Scientist: How does this 68-residue minibinder sit on its target, a Dabb family protein from Janthinobacterium?

Target: MTCTSALRHIVLCDFLDGITSAKHAELVYEFSQLKHRIPGVRQFEWGPNVSPEGLDDGFTDCFTLTFDDAGARDVYLTHPAHLAFVEQLKPWLGRVLVFDYYPQEHPG

Starting design: MSEEEKREIIENLQDAAQHFKENGLLTKEEIEEFLRSALKRDIKIFGGDPDSEDFDEMYAILLRRLFN

Colleague: The structures and binding effects are all computed, not measured, and may be mistaken. Two binder helices surround target Tyr29 with Asn12, Leu13, Ala16, Phe34, Ala38 and Asp42. Binder Asn12 and Ser37 hydrogen-bond to target Gln33 and Glu26, respectively, and binder Asp42 forms a salt bridge with target Arg37. This design is our initial reference, the best so far.

Scientist: What is expected of F20S+A38S?

Colleague: Binding is predicted to be impaired relative to the reference. Binder Phe20 rests on target Ala25, and binder Ala38 on target Tyr29. The variant cannot be placed reliably, perhaps because serines suit these nonpolar contacts poorly.

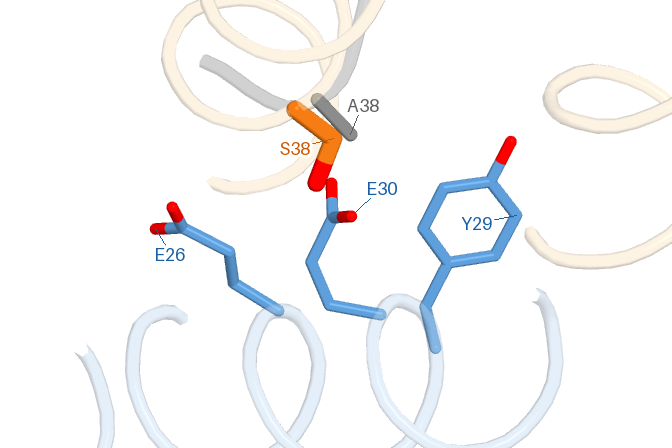
A38S near target Glu26, Tyr29 and Glu30, with the old side chain gray, the new orange and target residues blue. Each close-up shows one of several predicted models, with close polar atoms joined by dashes; the text counts only contacts that most of the models share.

Scientist: Is N12L+L13G+A16M expected to harm binding?

Colleague: Yes, the predicted harm is severe. All three original residues touch target Tyr29, and no dependable pose remains. Leucine cannot keep the hydrogen bond to target Gln33, glycine may loosen the helix, and methionine may crowd the tyrosine.

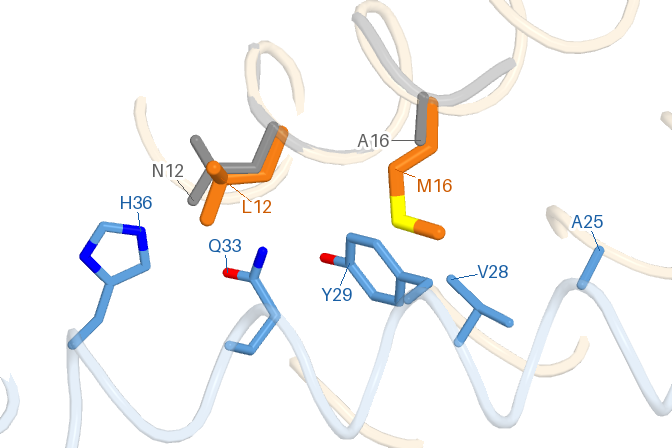
N12L+A16M overlaid on the earlier pose, near target Tyr29 and Gln33.

Scientist: Gain, loss or no change from S37I?

Colleague: A predicted gain, making this the reference. Isoleucine trades the hydrogen bond for packing against target Ala22, Lys23 and Glu26, and binder Phe34 also reaches that alanine. The charged residues' carbon stems apparently welcome a hydrophobic partner.

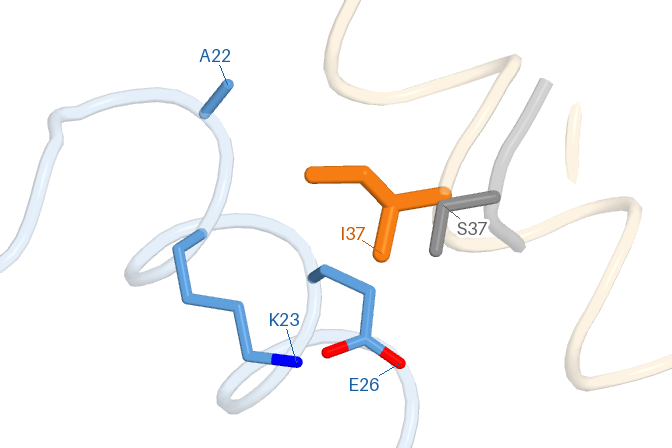
S37I beside target Ala22, Lys23 and Glu26.

Scientist: Could N12H+I37R boost predicted binding?

Colleague: No, binding is predicted to fall sharply, and the placement is uncertain. Arginine may spoil isoleucine's packing and repel target Lys23, though this pair alone cannot separate that from the change beside target Gln33.

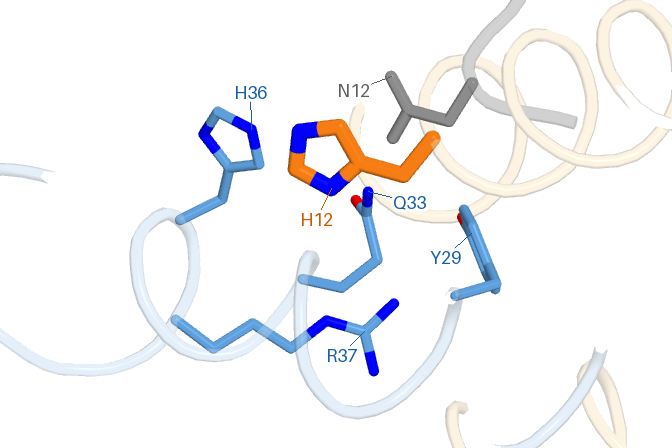
N12H beside target Tyr29, Gln33 and His36.

Scientist: How should L26E+E30D compare with the reference?

Colleague: It is expected to be much impaired. Binder position 26 loses its contact with target Ser21, while position 30 only grazes the target before and after. Binder Phe20 and Leu25 gain contacts, apparently without compensating. Losing the hydrophobic loop leucine may be the cost.

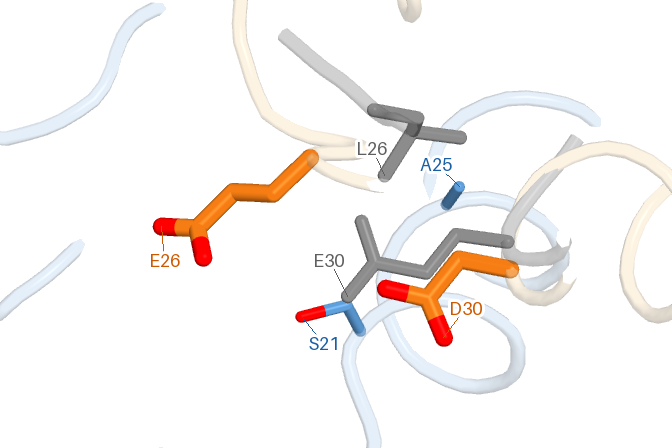
L26E+E30D near target Ser21 and Ala25.

Scientist: Is F34I likely to be harmful?

Colleague: Yes, it is predicted to be very harmful. Binder Phe34 spans target Ala22, Ala25, Glu26 and Tyr29, and isoleucine yields no trustworthy pose. A shorter, branched side chain probably cannot cover the ring's footprint.

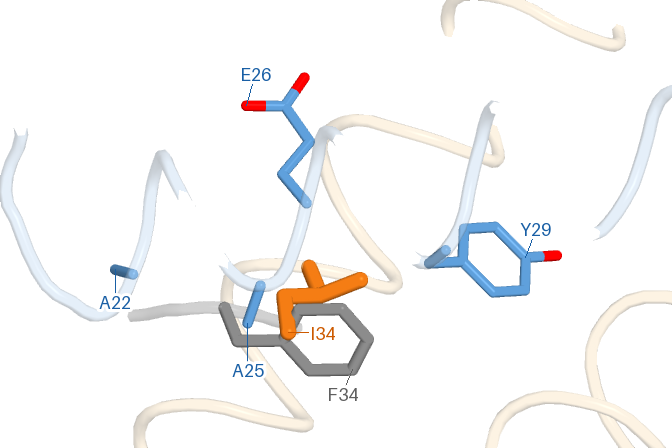
F34I among target Ala22, Ala25, Glu26 and Tyr29.

Scientist: Gain, loss or no change from I37L?

Colleague: A computed gain, and the reference takes it. Leucine touches the same three target residues, although binder Asn12 loses its packing on target Tyr29 and its hydrogen bond. The contacts don't explain the improvement; leucine's greater preference for helices might.

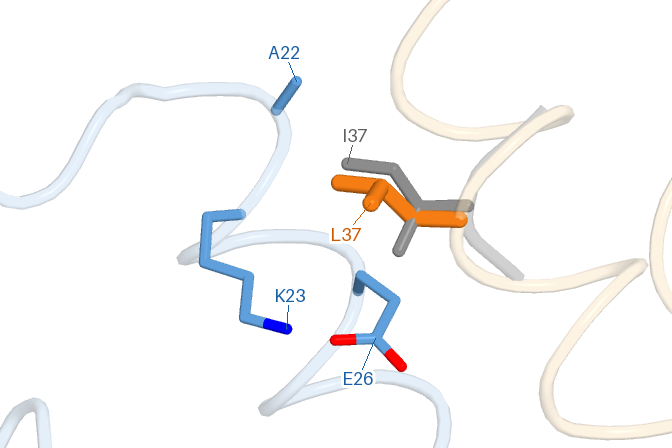
I37L beside target Ala22, Lys23 and Glu26.

Scientist: Could E4A+N12H+L25M strengthen modelled binding?

Colleague: Yes, it is expected to, and all three carry forward. Where asparagine only brushes the target, binder His12 packs against target Tyr29, Gln33 and His36 and hydrogen-bonds to the glutamine. Binder Met25 newly reaches target Trp46, while position 4 stays off the interface. Either new contact could contribute, and arginine now looks the likelier problem in N12H+I37R.

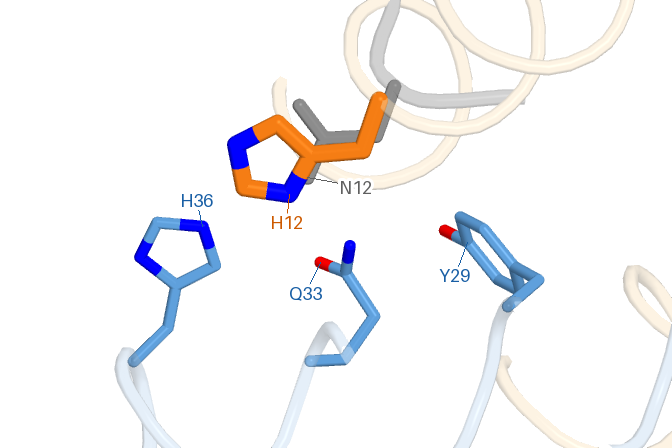
N12H beside target Tyr29, Gln33 and His36.

Scientist: What is the expected outcome of E30K?

Colleague: Predicted binding is greatly impaired. Binder Glu30 lies against target Ser21 in the reference, and lysine leaves no convincing arrangement. Positive charge may be unwelcome near the start of that target helix.

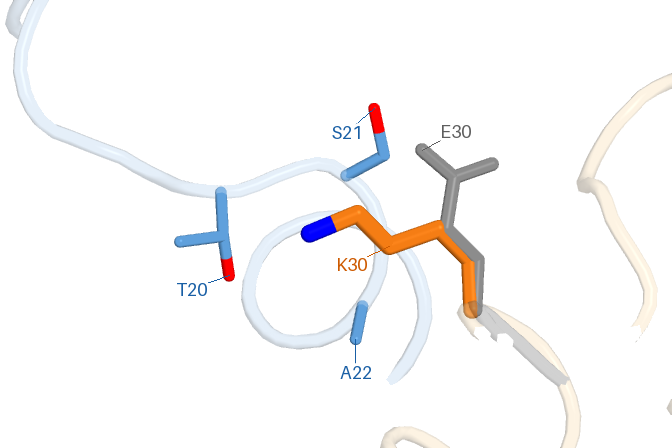
E30K overlaid on the earlier pose, near target Thr20, Ser21 and Ala22.

Scientist: Is H12F+A16G+M25L expected to hurt binding?

Colleague: Yes, computed binding suffers badly, and the pose becomes uncertain. Phenylalanine cannot hydrogen-bond to target Gln33, glycine removes a methyl from against target Tyr29, and leucine may miss target Trp46. Their shares are unresolved.

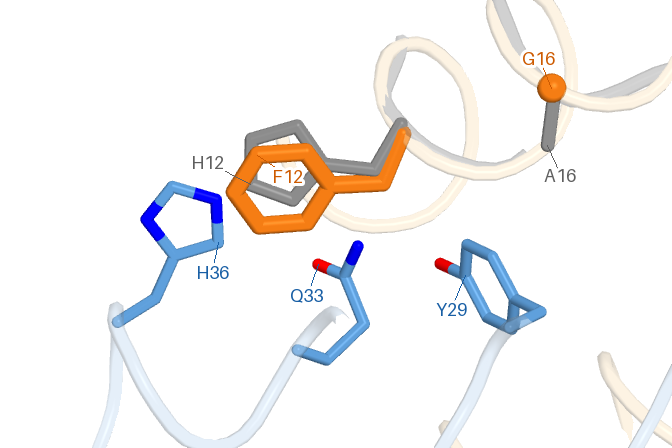
H12F+A16G overlaid on the earlier pose, near target Tyr29, Gln33 and His36.

Scientist: Gain, loss or no change from D56P+R64D?

Colleague: Essentially no predicted change, so the reference stays. Both positions lie in the binder's third helix, without lasting target contact before or after.

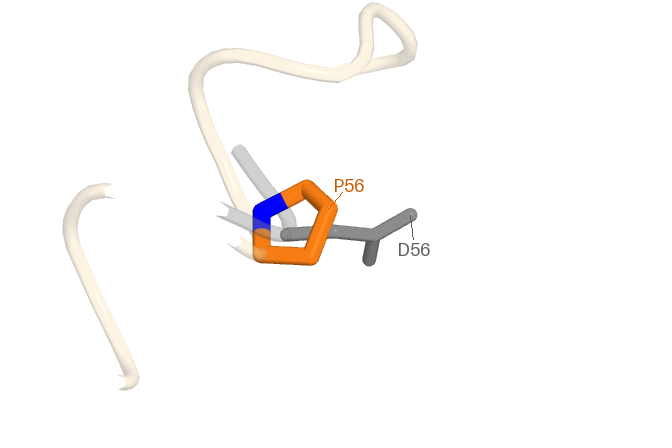
D56P, with no target residue close enough to draw.

Scientist: Could A38H boost predicted binding?

Colleague: No, it is expected to weaken binding greatly. Binder Ala38 tucks against target Tyr29, and the histidine variant has no reliable placement. There is probably too little room for a ring.

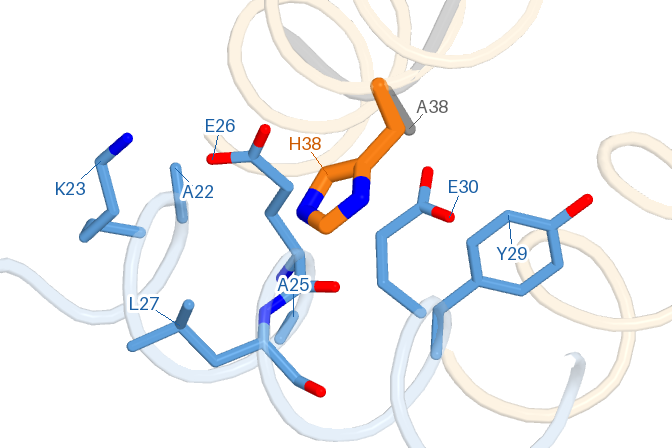
A38H overlaid on the earlier pose, near target Glu26, Tyr29 and Glu30.

Scientist: What is predicted for H12L+A38N+D42L?

Colleague: Far weaker binding is expected, with no settled pose. All three binder positions meet target Tyr29. The leucines cannot supply the hydrogen bonds to target Gln33 and Tyr29 or the salt bridge to target Arg37, and asparagine may crowd alanine's space.

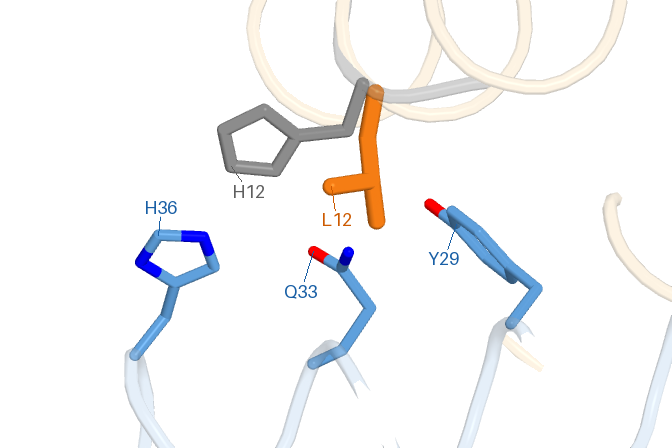
H12L overlaid on the earlier pose, near target Tyr29, Gln33 and His36.

Scientist: Is H19F+D56P likely to be harmful?

Colleague: Yes, the predicted harm is large. Unlike histidine, binder Phe19 contacts target Val28, Tyr29 and Ser32, but the binder sits differently. Position 56 remains out of contact and tolerates proline alongside R64D, so phenylalanine may be favoring a poorer arrangement.

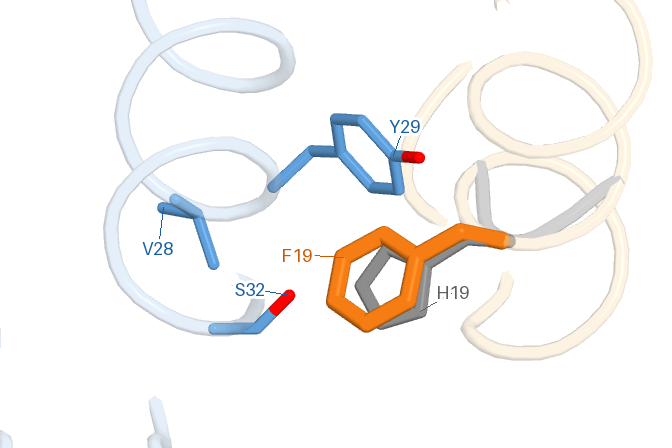
H19F near target Val28, Tyr29 and Ser32, with the old binder overlaid on the new pose.

Scientist: Gain, loss or no change from E30L+F34H+L37H?

Colleague: A large predicted loss, without a credible pose. The original residues cover target positions from Ser21 to Tyr29. Polar histidines probably replace that hydrophobic packing poorly, and losing the glutamate may matter too.

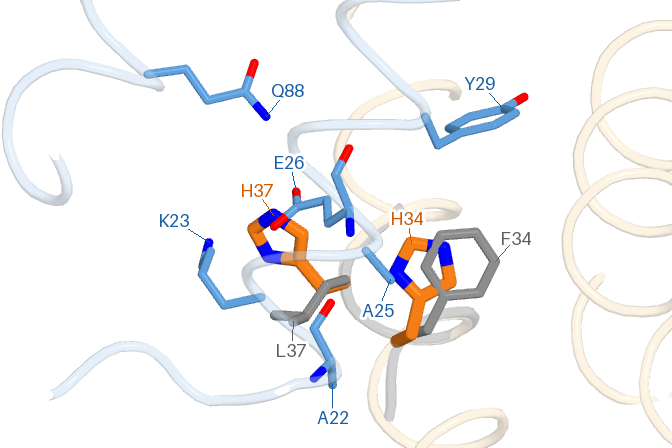
F34H+L37H overlaid on the earlier pose, near target Ala22, Glu26 and Tyr29.

Scientist: Could H12N+L37G improve modelled binding?

Colleague: No, binding is predicted to drop steeply. Asparagine keeps the hydrogen bond but loses target His36, and glycine merely skims target Glu26. Binder Glu30 and Phe34 also lose target Ser21 and Ala22, respectively, suggesting that the hydrogen bond cannot stand in for packing.

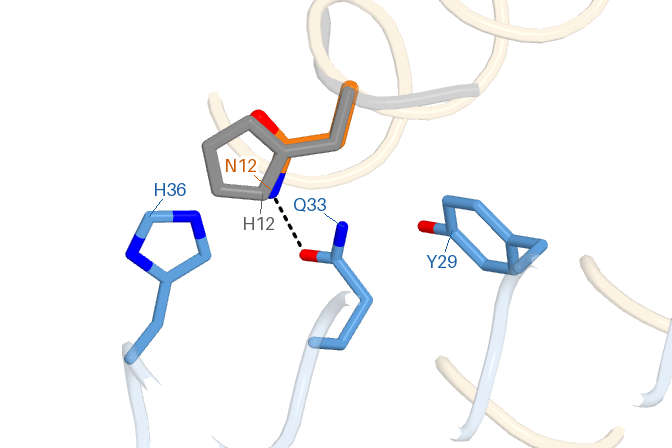
H12N beside target Tyr29, Gln33 and His36.

Scientist: How is F20W+F34Y+R41Y expected to fare?

Colleague: It is predicted to do far worse than the reference, and its placement is unclear. Both binder phenylalanines touch target Ala25, where larger rings may not fit. Replacing binder Arg41, which lies against target Glu30 and Gln88, also removes a potentially helpful charge.

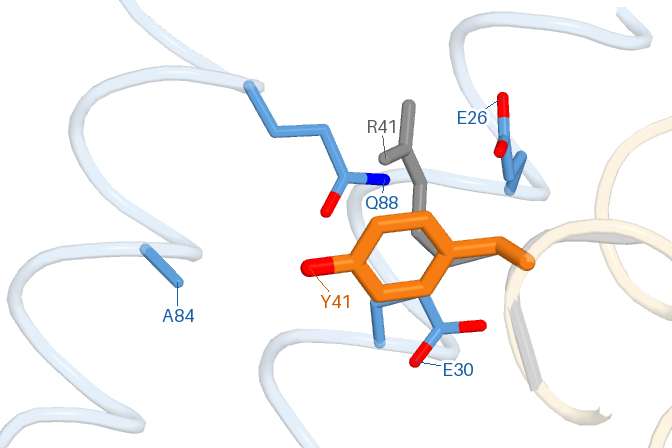
R41Y overlaid on the earlier pose, near target Glu26, Glu30 and Gln88.

Scientist: Is T27N+K28R expected to harm binding?

Colleague: No, it is predicted to be beneficial, and both substitutions are kept. They sit where the binder's loop enters its second helix. Neither position steadily touches the target before or after, so contacts don't explain the gain.

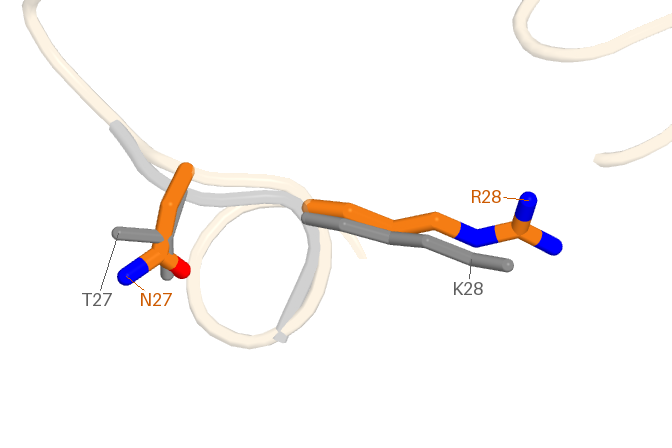
T27N+K28R, with no target residue close enough to draw.

Scientist: Which design is best overall?

Colleague: That last variant, carrying E4A+N12H+L25M+T27N+K28R+S37L. It is predicted to bind far better than the start, with a confidently modelled interface.

Final design: MSEAEKREIIEHLQDAAQHFKENGMLNREEIEEFLRLALKRDIKIFGGDPDSEDFDEMYAILLRRLFN

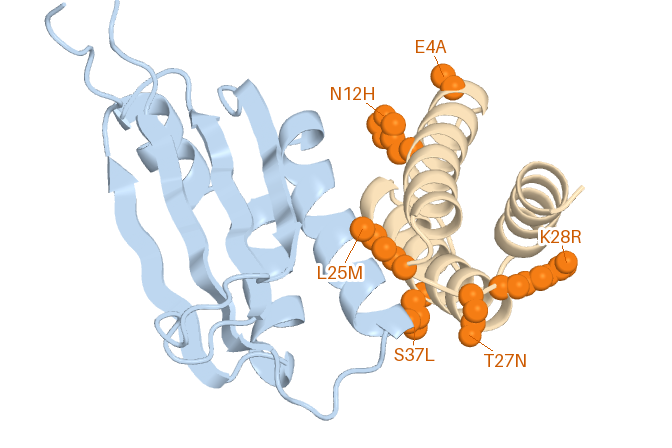
The final complex, with the target pale blue, the binder pale orange and side chains that differ from the start as orange spheres.

Scientist: What does this target want from a binder?

Colleague: The predictions favor a close fit around target Tyr29 and along its helix. Single substitutions give the clearest support: on the binder, phenylalanine at 34, a hydrophobic residue at 37 with leucine best of those tried, small alanine at 38, and glutamate over lysine at 30.

Combined substitutions suggest, less firmly, keeping binder His12 for packing and hydrogen bonding, Asp42 for its polar partners, Arg41 beside target Glu30, and nonpolar binder residues Leu13, Ala16, Phe20, Met25 and Leu26. The predictions argue against crowding the target tyrosine, cutting interface side chains down to glycine, and putting polar or charged groups in place of the hydrophobic contacts.